User: An aspartate sits beside a threonine in a loop of my target, the antitoxin Xre/MbcA/ParS-like toxin-binding domain-containing protein of a gammaproteobacterium. How does my nanobody meet that site?

The target sequence is: MLHTNNALINNRQSALTEAERKQQTQLIMQLFAHWRLNYKQQAIVLGLSANTETSIYLYKCGKRYLPEYRDIQDRIKHLLTIHKYLRRAYSSNKELAYRWIVTPNTDFNLCSPFDVIDQEGHMGLVKIRHYLEANQFT

The starting nanobody is: QVQLQESGGGLVQAGGSLRLSCVASGRNARIKDAVWFRQAPGKERKFVAAINDDGTKAAESVKGRFTISRDNAKNTVHLQMNSLKPEDTAVYYCHSKLYGLKRPYWGKGTQVTVSS

Co-folded model of the target and the binder:
């Protein structure tokens, strides 16, 4: 089961401990496995070049932790928040939550949310987070 | 209240065709956009095709065989399924957003069974 630690989502001002870096890396790689992204798609979502697919394998294996650069750390926070919103919205159907990122969306010109990230980069990721925020139901 | 209802499912031989319909009913229930999903026995629900005001899109596994369309006069979305294969066997669900309503709605599903 994929669990989200609120400290990892909300901790903007402190450097991560080694244990927190390990947990963050494991959570993100588990999330990508649930979303069934290939290594190229994972690199795109993290804002890494296509030539870093080997680095993503090392993150998956636990041989390296995700970088502490602001851009990647901000993307990680968005991804974990997106996951939280999707679990809430699709609590009774996990496959819909896990495949949402690659499913064509009628509000994105029939592109998937992943396509939006691929086209718009970091701002695309912010856009789909805000989309889910605005579409939270009572 | 607002309801979506699928129809047109049934048993068909491989190579045959079916036309599914999804009708919205209820006070001021006007279909804005729609997505067809399907769920094979023991599998998870998967995307099939989508339509909005700007166009349509179909999953690669059904591209060229399935066509989604919308009839606004009848408040209905259709899925024309041609060249059906046994792997198309599933319950087909309509998922639609309606004008003026924020939340999307699910239909109850219609069974499609394709025999070899």
């Amino acid at each position: 089961m994929l669990h989200t630690n609120n400290a990892l989502i909300n901790n903007r001002q402190s450097a991560l401990t080694e244990a927190e870096r390990k947990q963050q890396t494991q959570l993100i790689m588990q999330l990508f496995a649930h979303w069934r992204l290939n290594y190229k798609q994972q690199a795109i979502v993290l804002g890494l070049s296509a030539n870093t697919e080997t680095s993503i394998y090392l993150y998956k294996c636990g041989k390296r932790y995700l970088p502490e650069y602001r851009d990647i750390q901000d993307r990680i926070k968005h991804l974990l928040t997106i996951h939280k919103y999707l679990r809430r919205a699709y609590s009774s159907n996990k496959e819909l939550a896990y495949r949402w990122i690659v499913t064509p969306n009628t509000d994105f010109n029939l592109c998937s949310p992943f396509d939006v990230i691929d086209q718009e980069g970091h701002m695309g990721l912010v856009k789909i987070r805000h989309y889910l925020e605005a579409n939270q139901f009572t | 209240q607002v309801q979506l209802q699928e129809s047109g499912g049934g048993l068909v031989q491989a190579g045959g065709s079916l036309r599914l319909s999804c009708v919205a009913s209820g006070r001021n229930a006007r279909i804005k956009d729609a997505v067809w999903f399907r769920q094979a026995p023991g599998k998870e629900r998967k995307f099939v095709a989508a339509i909005n005001d700007d166009g349509t899109k179909a999953a690669e596994s059904v591209k060229g065989r399935f066509t989604i369309s919308r009839d606004n006069a009848k408040n209905t979305v259709h899925l024309q399924m041609n060249s059906l294969k046994p792997e198309d066997t599933a319950v087909y669900y309509c998922h639609s957003k309606l004008y003026g309503l924020k939340r999307p709605y699910w239909g109850k599903g219609t069974q499609v069974t394709v025999s070899s």

Advisor: Every structure and binding effect here is a prediction, with no binder made or assayed. Numbering runs sequentially along each chain, without an antibody scheme.

The loop pair is the target's Thr106 and Asp107. The binder's Asp33 and Asn52 hydrogen-bond to Thr106, and its Lys97 forms a salt bridge with Asp107. Its CDR2 covers the target's Leu110, while CDR3 reaches Phe137. Each mutant is compared with the parent, the best design so far, and swapped residues are always the binder's.

User: What does lysine in place of Gly55 do? This CDR2 glycine just grazes the target's Leu110.

Advisor: It is predicted to be tolerated, with no real gain, so the parent stays. Lys55 lies against the target's Asn109 and Leu110, but the binder's Asn52 loses its packing against Thr106, which may offset that.

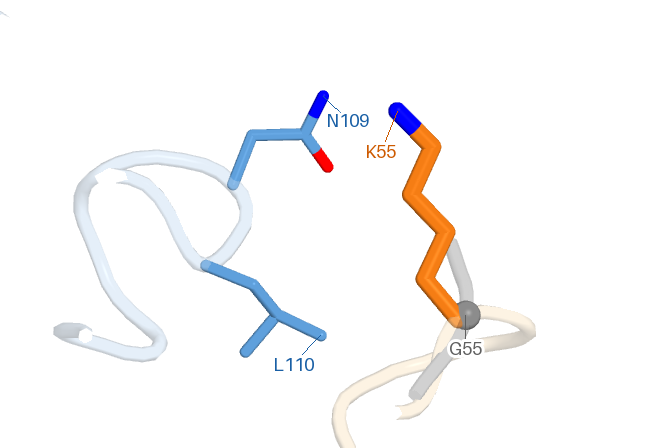
Lysine in place of Gly55 near the target's Asn109 and Leu110, with the old side chain gray, the new orange and target residues blue. In every panel, a dashed line is a polar contact in that particular model; a bond that most other predictions lack is treated as absent in the text.

User: In CDR3, Lys102 brushes the target's Asn135 and Phe137, and Arg103 rests on Phe137. What about asparagine in place of Lys102 with leucine in place of Arg103?

Advisor: The pair is predicted to be severely damaging. No reliable binding arrangement emerges, so there are no new contacts to interpret, and neither swap can be singled out.

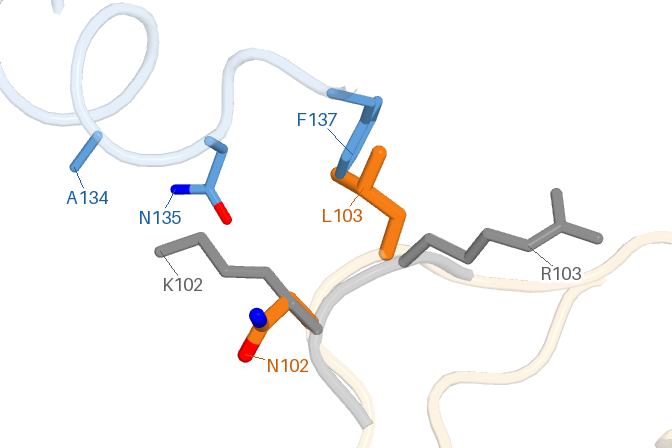
Asn102 and Leu103 overlaid on the parent's pose, near the target's Ala134, Asn135 and Phe137.

User: And arginine in place of Lys32, a CDR1 residue with no lasting hold on the target?

Advisor: That is predicted to boost binding, and the mutant becomes the parent. Arg32 forms a salt bridge with the target's Asp107. The charge is unchanged, so arginine's longer reach and broad guanidinium group probably make the pairing easier.

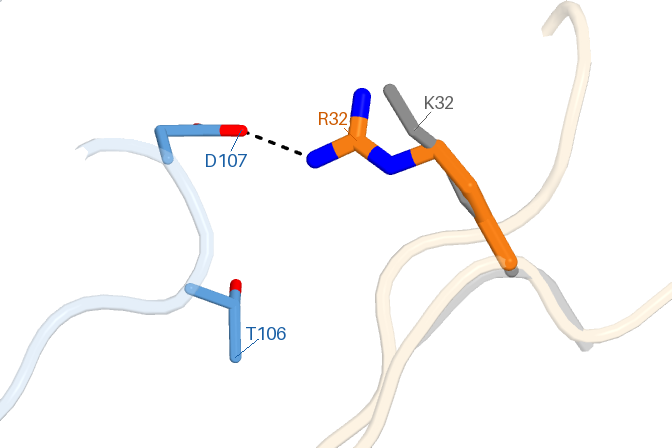
Arginine in place of Lys32, beside the target's Thr106 and Asp107.

User: Next door, Asp33 hydrogen-bonds to the target's Thr106 and nestles against it, close to the like-charged Asp107. How does arginine in place of Asp33 fare?

Advisor: It scores far below the parent, and the model cannot place it on the target with confidence. Although a positive charge might seem to suit Asp107, the bulky arginine probably cannot reproduce aspartate's close fit to Thr106.

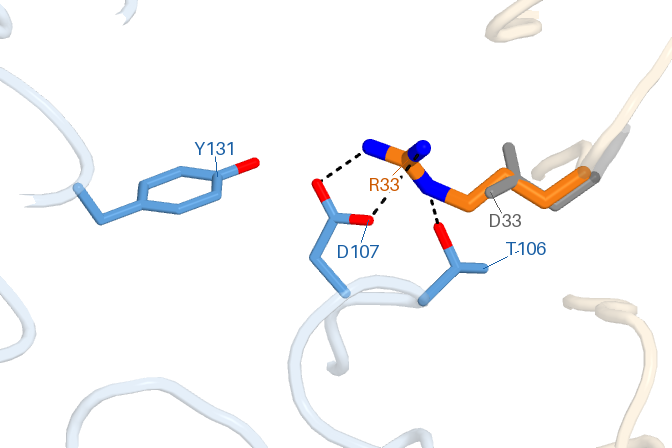
Arginine in place of Asp33, with the target's Thr106, Asp107 and Tyr131.

User: In CDR2, Asn52 bonds to the backbone of the target's Thr106 and touches Leu110, while Asp54 skims Asn109. Suppose I put methionine in place of Asn52 and arginine in place of Asp54?

Advisor: Together they are predicted to be advantageous, and both pass into the new parent. Met52 gives up the hydrogen bond but lies against Thr106 and Leu110, and the binder's Phe47 and Ala50 now also meet Leu110. Arg54 finds no stable partner. Better nonpolar cover for the leucine is a plausible reason, though neither swap is isolated.

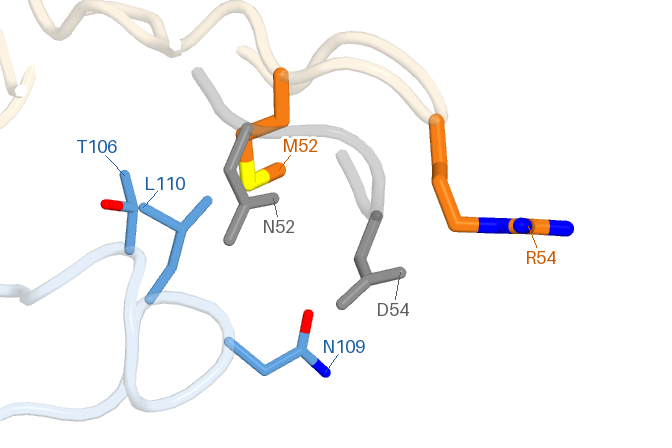
Met52 and Arg54, with the target's Thr106, Asn109 and Leu110.

User: Take asparagine in place of Arg32, glutamine in place of Asp33 and tryptophan in place of Ala50. The old residues meet the target's Asp107, Thr106 and Leu110, respectively.

Advisor: This is expected to hurt badly. The binder shifts, the salt bridge from position 32 disappears, and Gln33 hardly reaches Thr106. Trp50 sits on Thr106 and Leu110 while the binder's Met52 loses both, suggesting crowding, but any of the swaps could contribute.

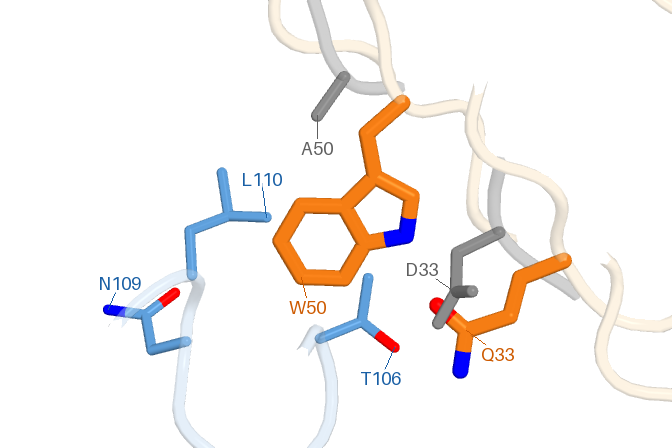
Trp50 and Gln33, near the target's Thr106, Asn109 and Leu110.

User: What about lysine in place of Arg32, alanine in place of Val35 and glycine in place of Lys57? Arg32 pairs with the target's Asp107, Val35 lightly touches Thr106 and Leu110, and Lys57 leans on Leu110.

Advisor: The combination is predicted to diminish binding sharply, leaving no trustworthy docked structure. It undoes the earlier gain at position 32 and trims side chains around Leu110, and those costs may add up.

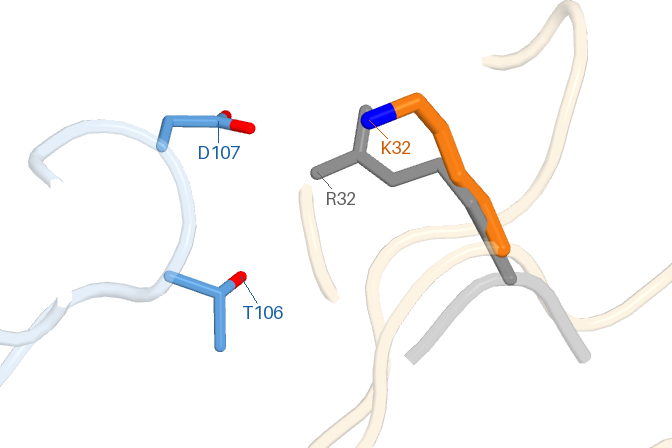
Lysine in place of Arg32, near the target's Thr106 and Asp107.

User: The parent's Lys97, in CDR3, hydrogen-bonds to the target's Asn105, Thr106 and Tyr131 and pairs with Asp107. What if histidine goes in place of Lys97, with asparagine in place of Asp33, the other Thr106 partner?

Advisor: That mutant scores below the parent. His97 hydrogen-bonds to Thr106, Asp107 and Tyr131 but makes no salt bridge, and Asn33 touches Thr106 without bonding to it. Either loss could explain the drop.

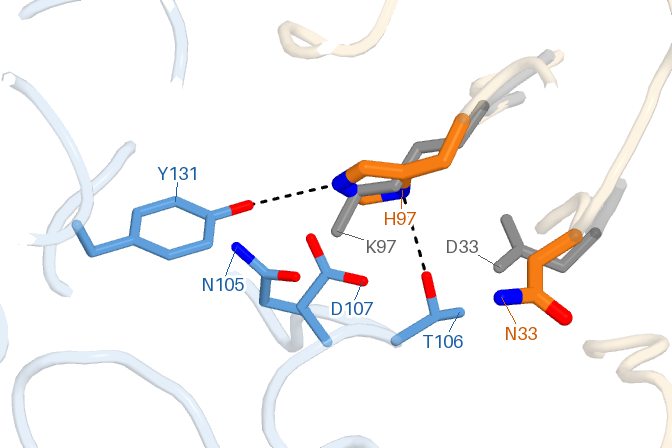
His97 and Asn33, with the target's Asn105, Thr106, Asp107 and Tyr131.

User: How about arginine in place of Lys97, amid that polar network, and leucine in place of Lys57, which lies on the target's Leu110?

Advisor: These are predicted to be highly damaging, and the binder's placement becomes uncertain. Arginine keeps the charge, but its wider tip may not fit where lysine's does. Leu57 could also be responsible.

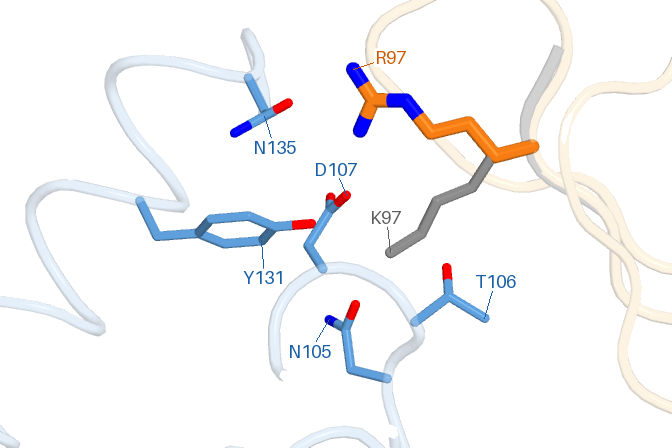
Arg97 overlaid on the parent's pose, among the target's Asn105, Thr106, Asp107, Tyr131 and Asn135.

User: Leu98 and Gly100 in CDR3 have no persistent target contact. What comes of isoleucine in place of Leu98 and asparagine in place of Gly100?

Advisor: The mutant scores about level with the parent, which stays. Neither new side chain engages the target, which probably explains the indifference.

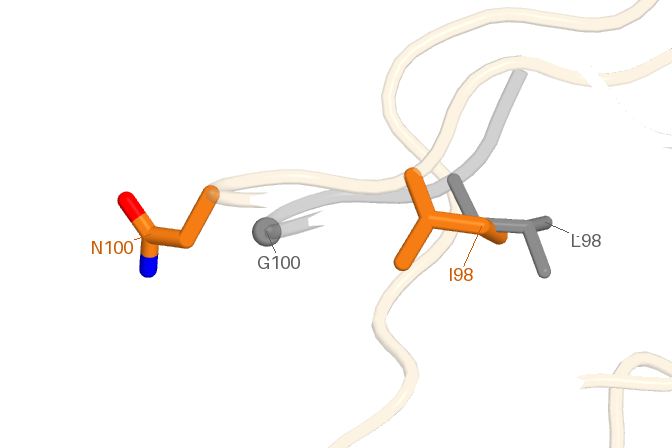
Ile98 and Asn100, with no target residue close enough to draw.

User: Consider valine in place of Lys97, the partner of the target's Asp107, and leucine in place of the binder's Pro104, which rests on the target's Phe137.

Advisor: A large loss of binding is predicted. Val97 only grazes Thr106, and Leu104 contacts the target's Tyr90 instead of Phe137. Removing lysine's polar network is a likely cost, though the leucine may share the blame.

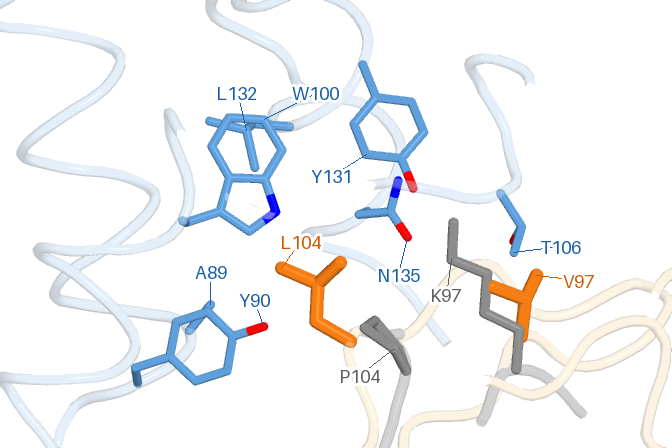
Val97 and Leu104, with target residues including Tyr90, Trp100, Thr106 and Tyr131.

User: And asparagine in place of Gly100 alone, where the glycine has no target partner?

Advisor: It is predicted to be tolerated, without displacing the parent. Asn100 stays clear of the target, and a lost contact between the binder's Lys102 and the target's Gln136 seems to matter little.

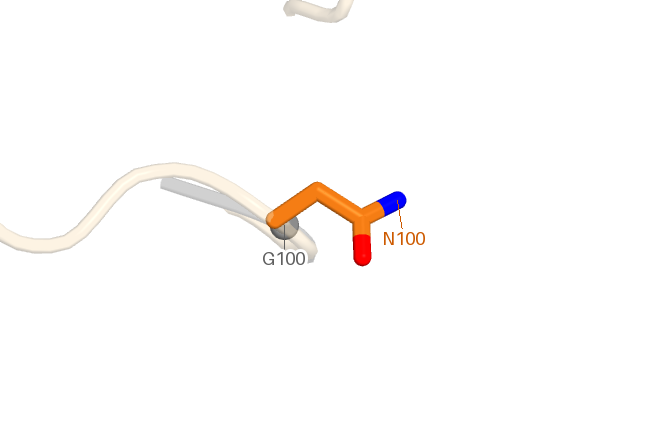
Asparagine in place of Gly100, with no target residue in drawing range.

User: What about serine in place of Asp33 and phenylalanine in place of Arg103? Asp33 bonds to the target's Thr106, while Arg103 now bonds to the Ala89 backbone and touches Phe137.

Advisor: That is expected to hurt greatly. Ser33 keeps the Thr106 bond, and Phe103 settles against the target's Ala89, Tyr90 and Asn135. However, the binder's Lys97 loses its hydrogen bonds to Asn105, Thr106 and Tyr131, so one or both swaps may disturb the central fit.

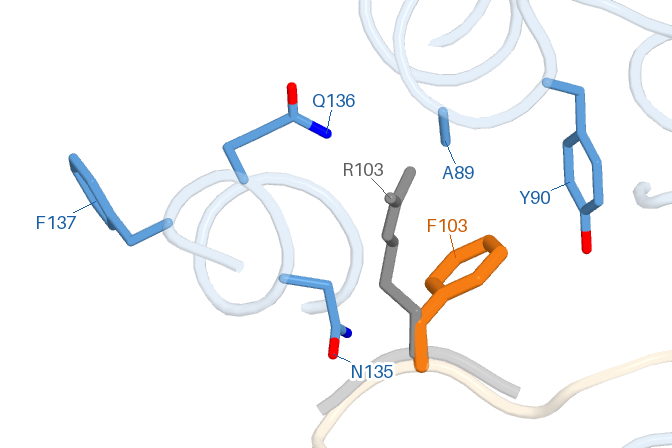
Phenylalanine in place of Arg103, near the target's Ala89, Tyr90, Asn135 and Phe137.

User: Does isoleucine in place of Leu98 matter by itself? The leucine holds nothing on the target.

Advisor: It is expected neither to help nor to hurt, and the parent is kept. Ile98 makes no lasting contact either, so the change in branching probably goes unnoticed.

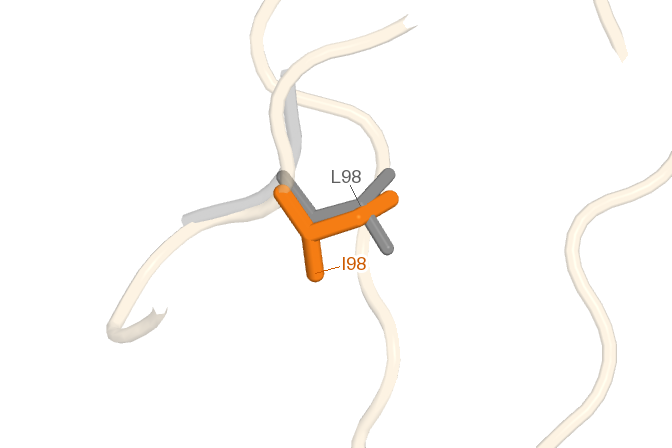
Isoleucine in place of Leu98, with no target residue near enough to show.

User: Met52 covers the target's Thr106 and Leu110. What happens with aspartate in place of Met52?

Advisor: This single swap is predicted to diminish binding drastically. Asp52 holds neither residue. Methionine and the original neutral asparagine both lie against this patch, whereas a carboxylate is probably costly to bury beside a leucine.

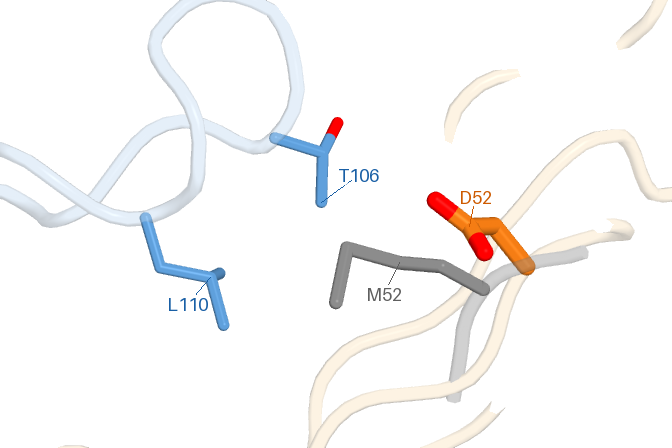
Aspartate in place of Met52, with the target's Thr106 and Leu110.

User: Arg32 and Lys97 both pair with the target's Asp107. What of lysine in place of Arg32 and phenylalanine in place of Lys97?

Advisor: The mutant scores far below the parent. Lys32 does form the salt bridge here, but Phe97 merely presses against Asp107, without charge pairing or hydrogen bonds. That points toward position 97, although lysine at 32 has already scored below arginine.

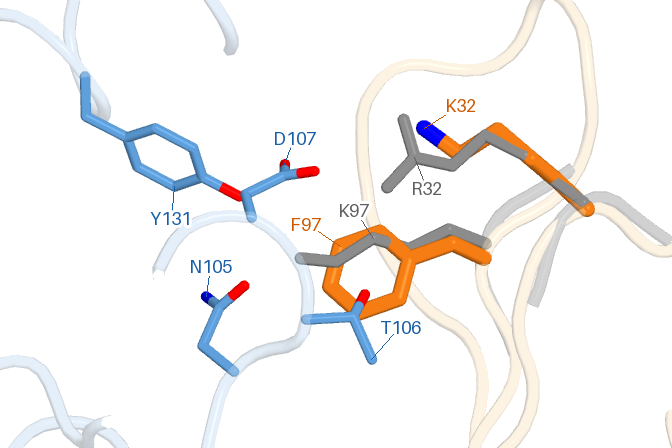
Phe97 and Lys32, near the target's Asn105, Thr106, Asp107 and Tyr131.

User: Try methionine in place of Arg32, which pairs with the target's Asp107, and arginine in place of Lys102, which lies along Asn135 and Gln136.

Advisor: This is predicted to be damaging. Arg102 keeps those contacts and adds a hydrogen bond to the target's Ala134 backbone, but Met32 leaves Asp107, and the binder's Lys97 loses its hydrogen bonds. The gain at the rim apparently cannot cover the central losses.

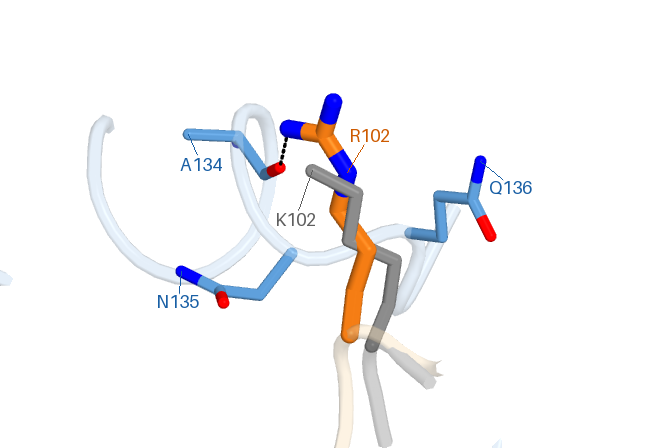
Arginine in place of Lys102, beside the target's Ala134, Asn135 and Gln136.

User: What about asparagine in place of Gly100, proline in place of Arg103 and glutamate in place of Pro104? Gly100 has no partner, the other two touch the target's Phe137, and Arg103 also bonds to Ala89.

Advisor: The trio is expected to help, and it becomes the parent. Pro103 and Glu104 both contact Phe137, and Glu104 hydrogen-bonds to the target's Tyr90 and Trp100. The binder's Trp106 also meets Tyr90, while Lys97 lets go of Tyr131. Since Asn100 alone changes little, the benefit probably comes from the other two, with glutamate accepting bonds from the aromatic side chains and proline perhaps steadying the loop.

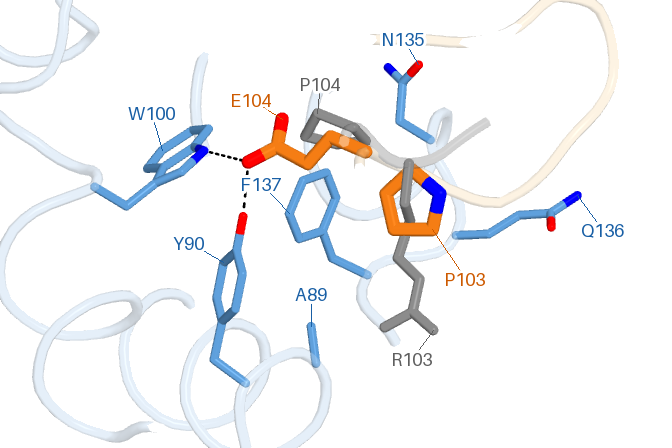
Pro103 and Glu104, with target residues including Tyr90, Trp100 and Phe137.

User: Which design comes out best, and what does this target want?

Advisor: That latest parent scores far above the start, with a confidently predicted interface. It carries Arg32, Met52, Arg54, Asn100, Pro103 and Glu104.

Its sequence is: QVQLQESGGGLVQAGGSLRLSCVASGRNARIRDAVWFRQAPGKERKFVAAIMDRGTKAAESVKGRFTISRDNAKNTVHLQMNSLKPEDTAVYYCHSKLYNLKPEYWGKGTQVTVSS

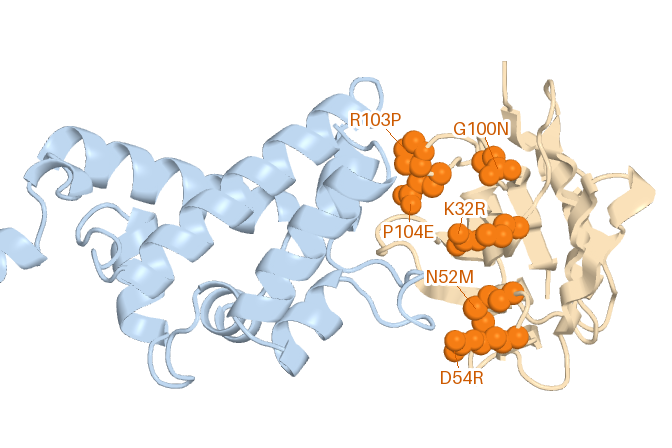
The final complex, with the target pale blue, the binder pale orange and the changed side chains as orange spheres.

At the target's Thr106 and Asp107, the predictions favor arginine at binder position 32 for a salt bridge, aspartate at 33 for a close hydrogen bond, and lysine at 97 for its polar network. Every mutant replacing Asp33 or Lys97 scores lower, though only arginine at 33 is isolated.

Around the target's Leu110, they favor nonpolar cover from the binder's Met52, Phe47, Ala50 and the stem of Lys57. Toward the target's Tyr90, Trp100 and Phe137, they favor proline at 103 paired with glutamate at 104. The framework contributes too, with the binder's Glu44 forming salt bridges to the target's Arg36 and Arg99.

Binder positions 55, 98 and 100 tolerate the swaps tried. The predictions argue against a negative charge at 52, arginine at 33, and new contacts at the rim that come at the expense of the hold on the target's Thr106 and Asp107.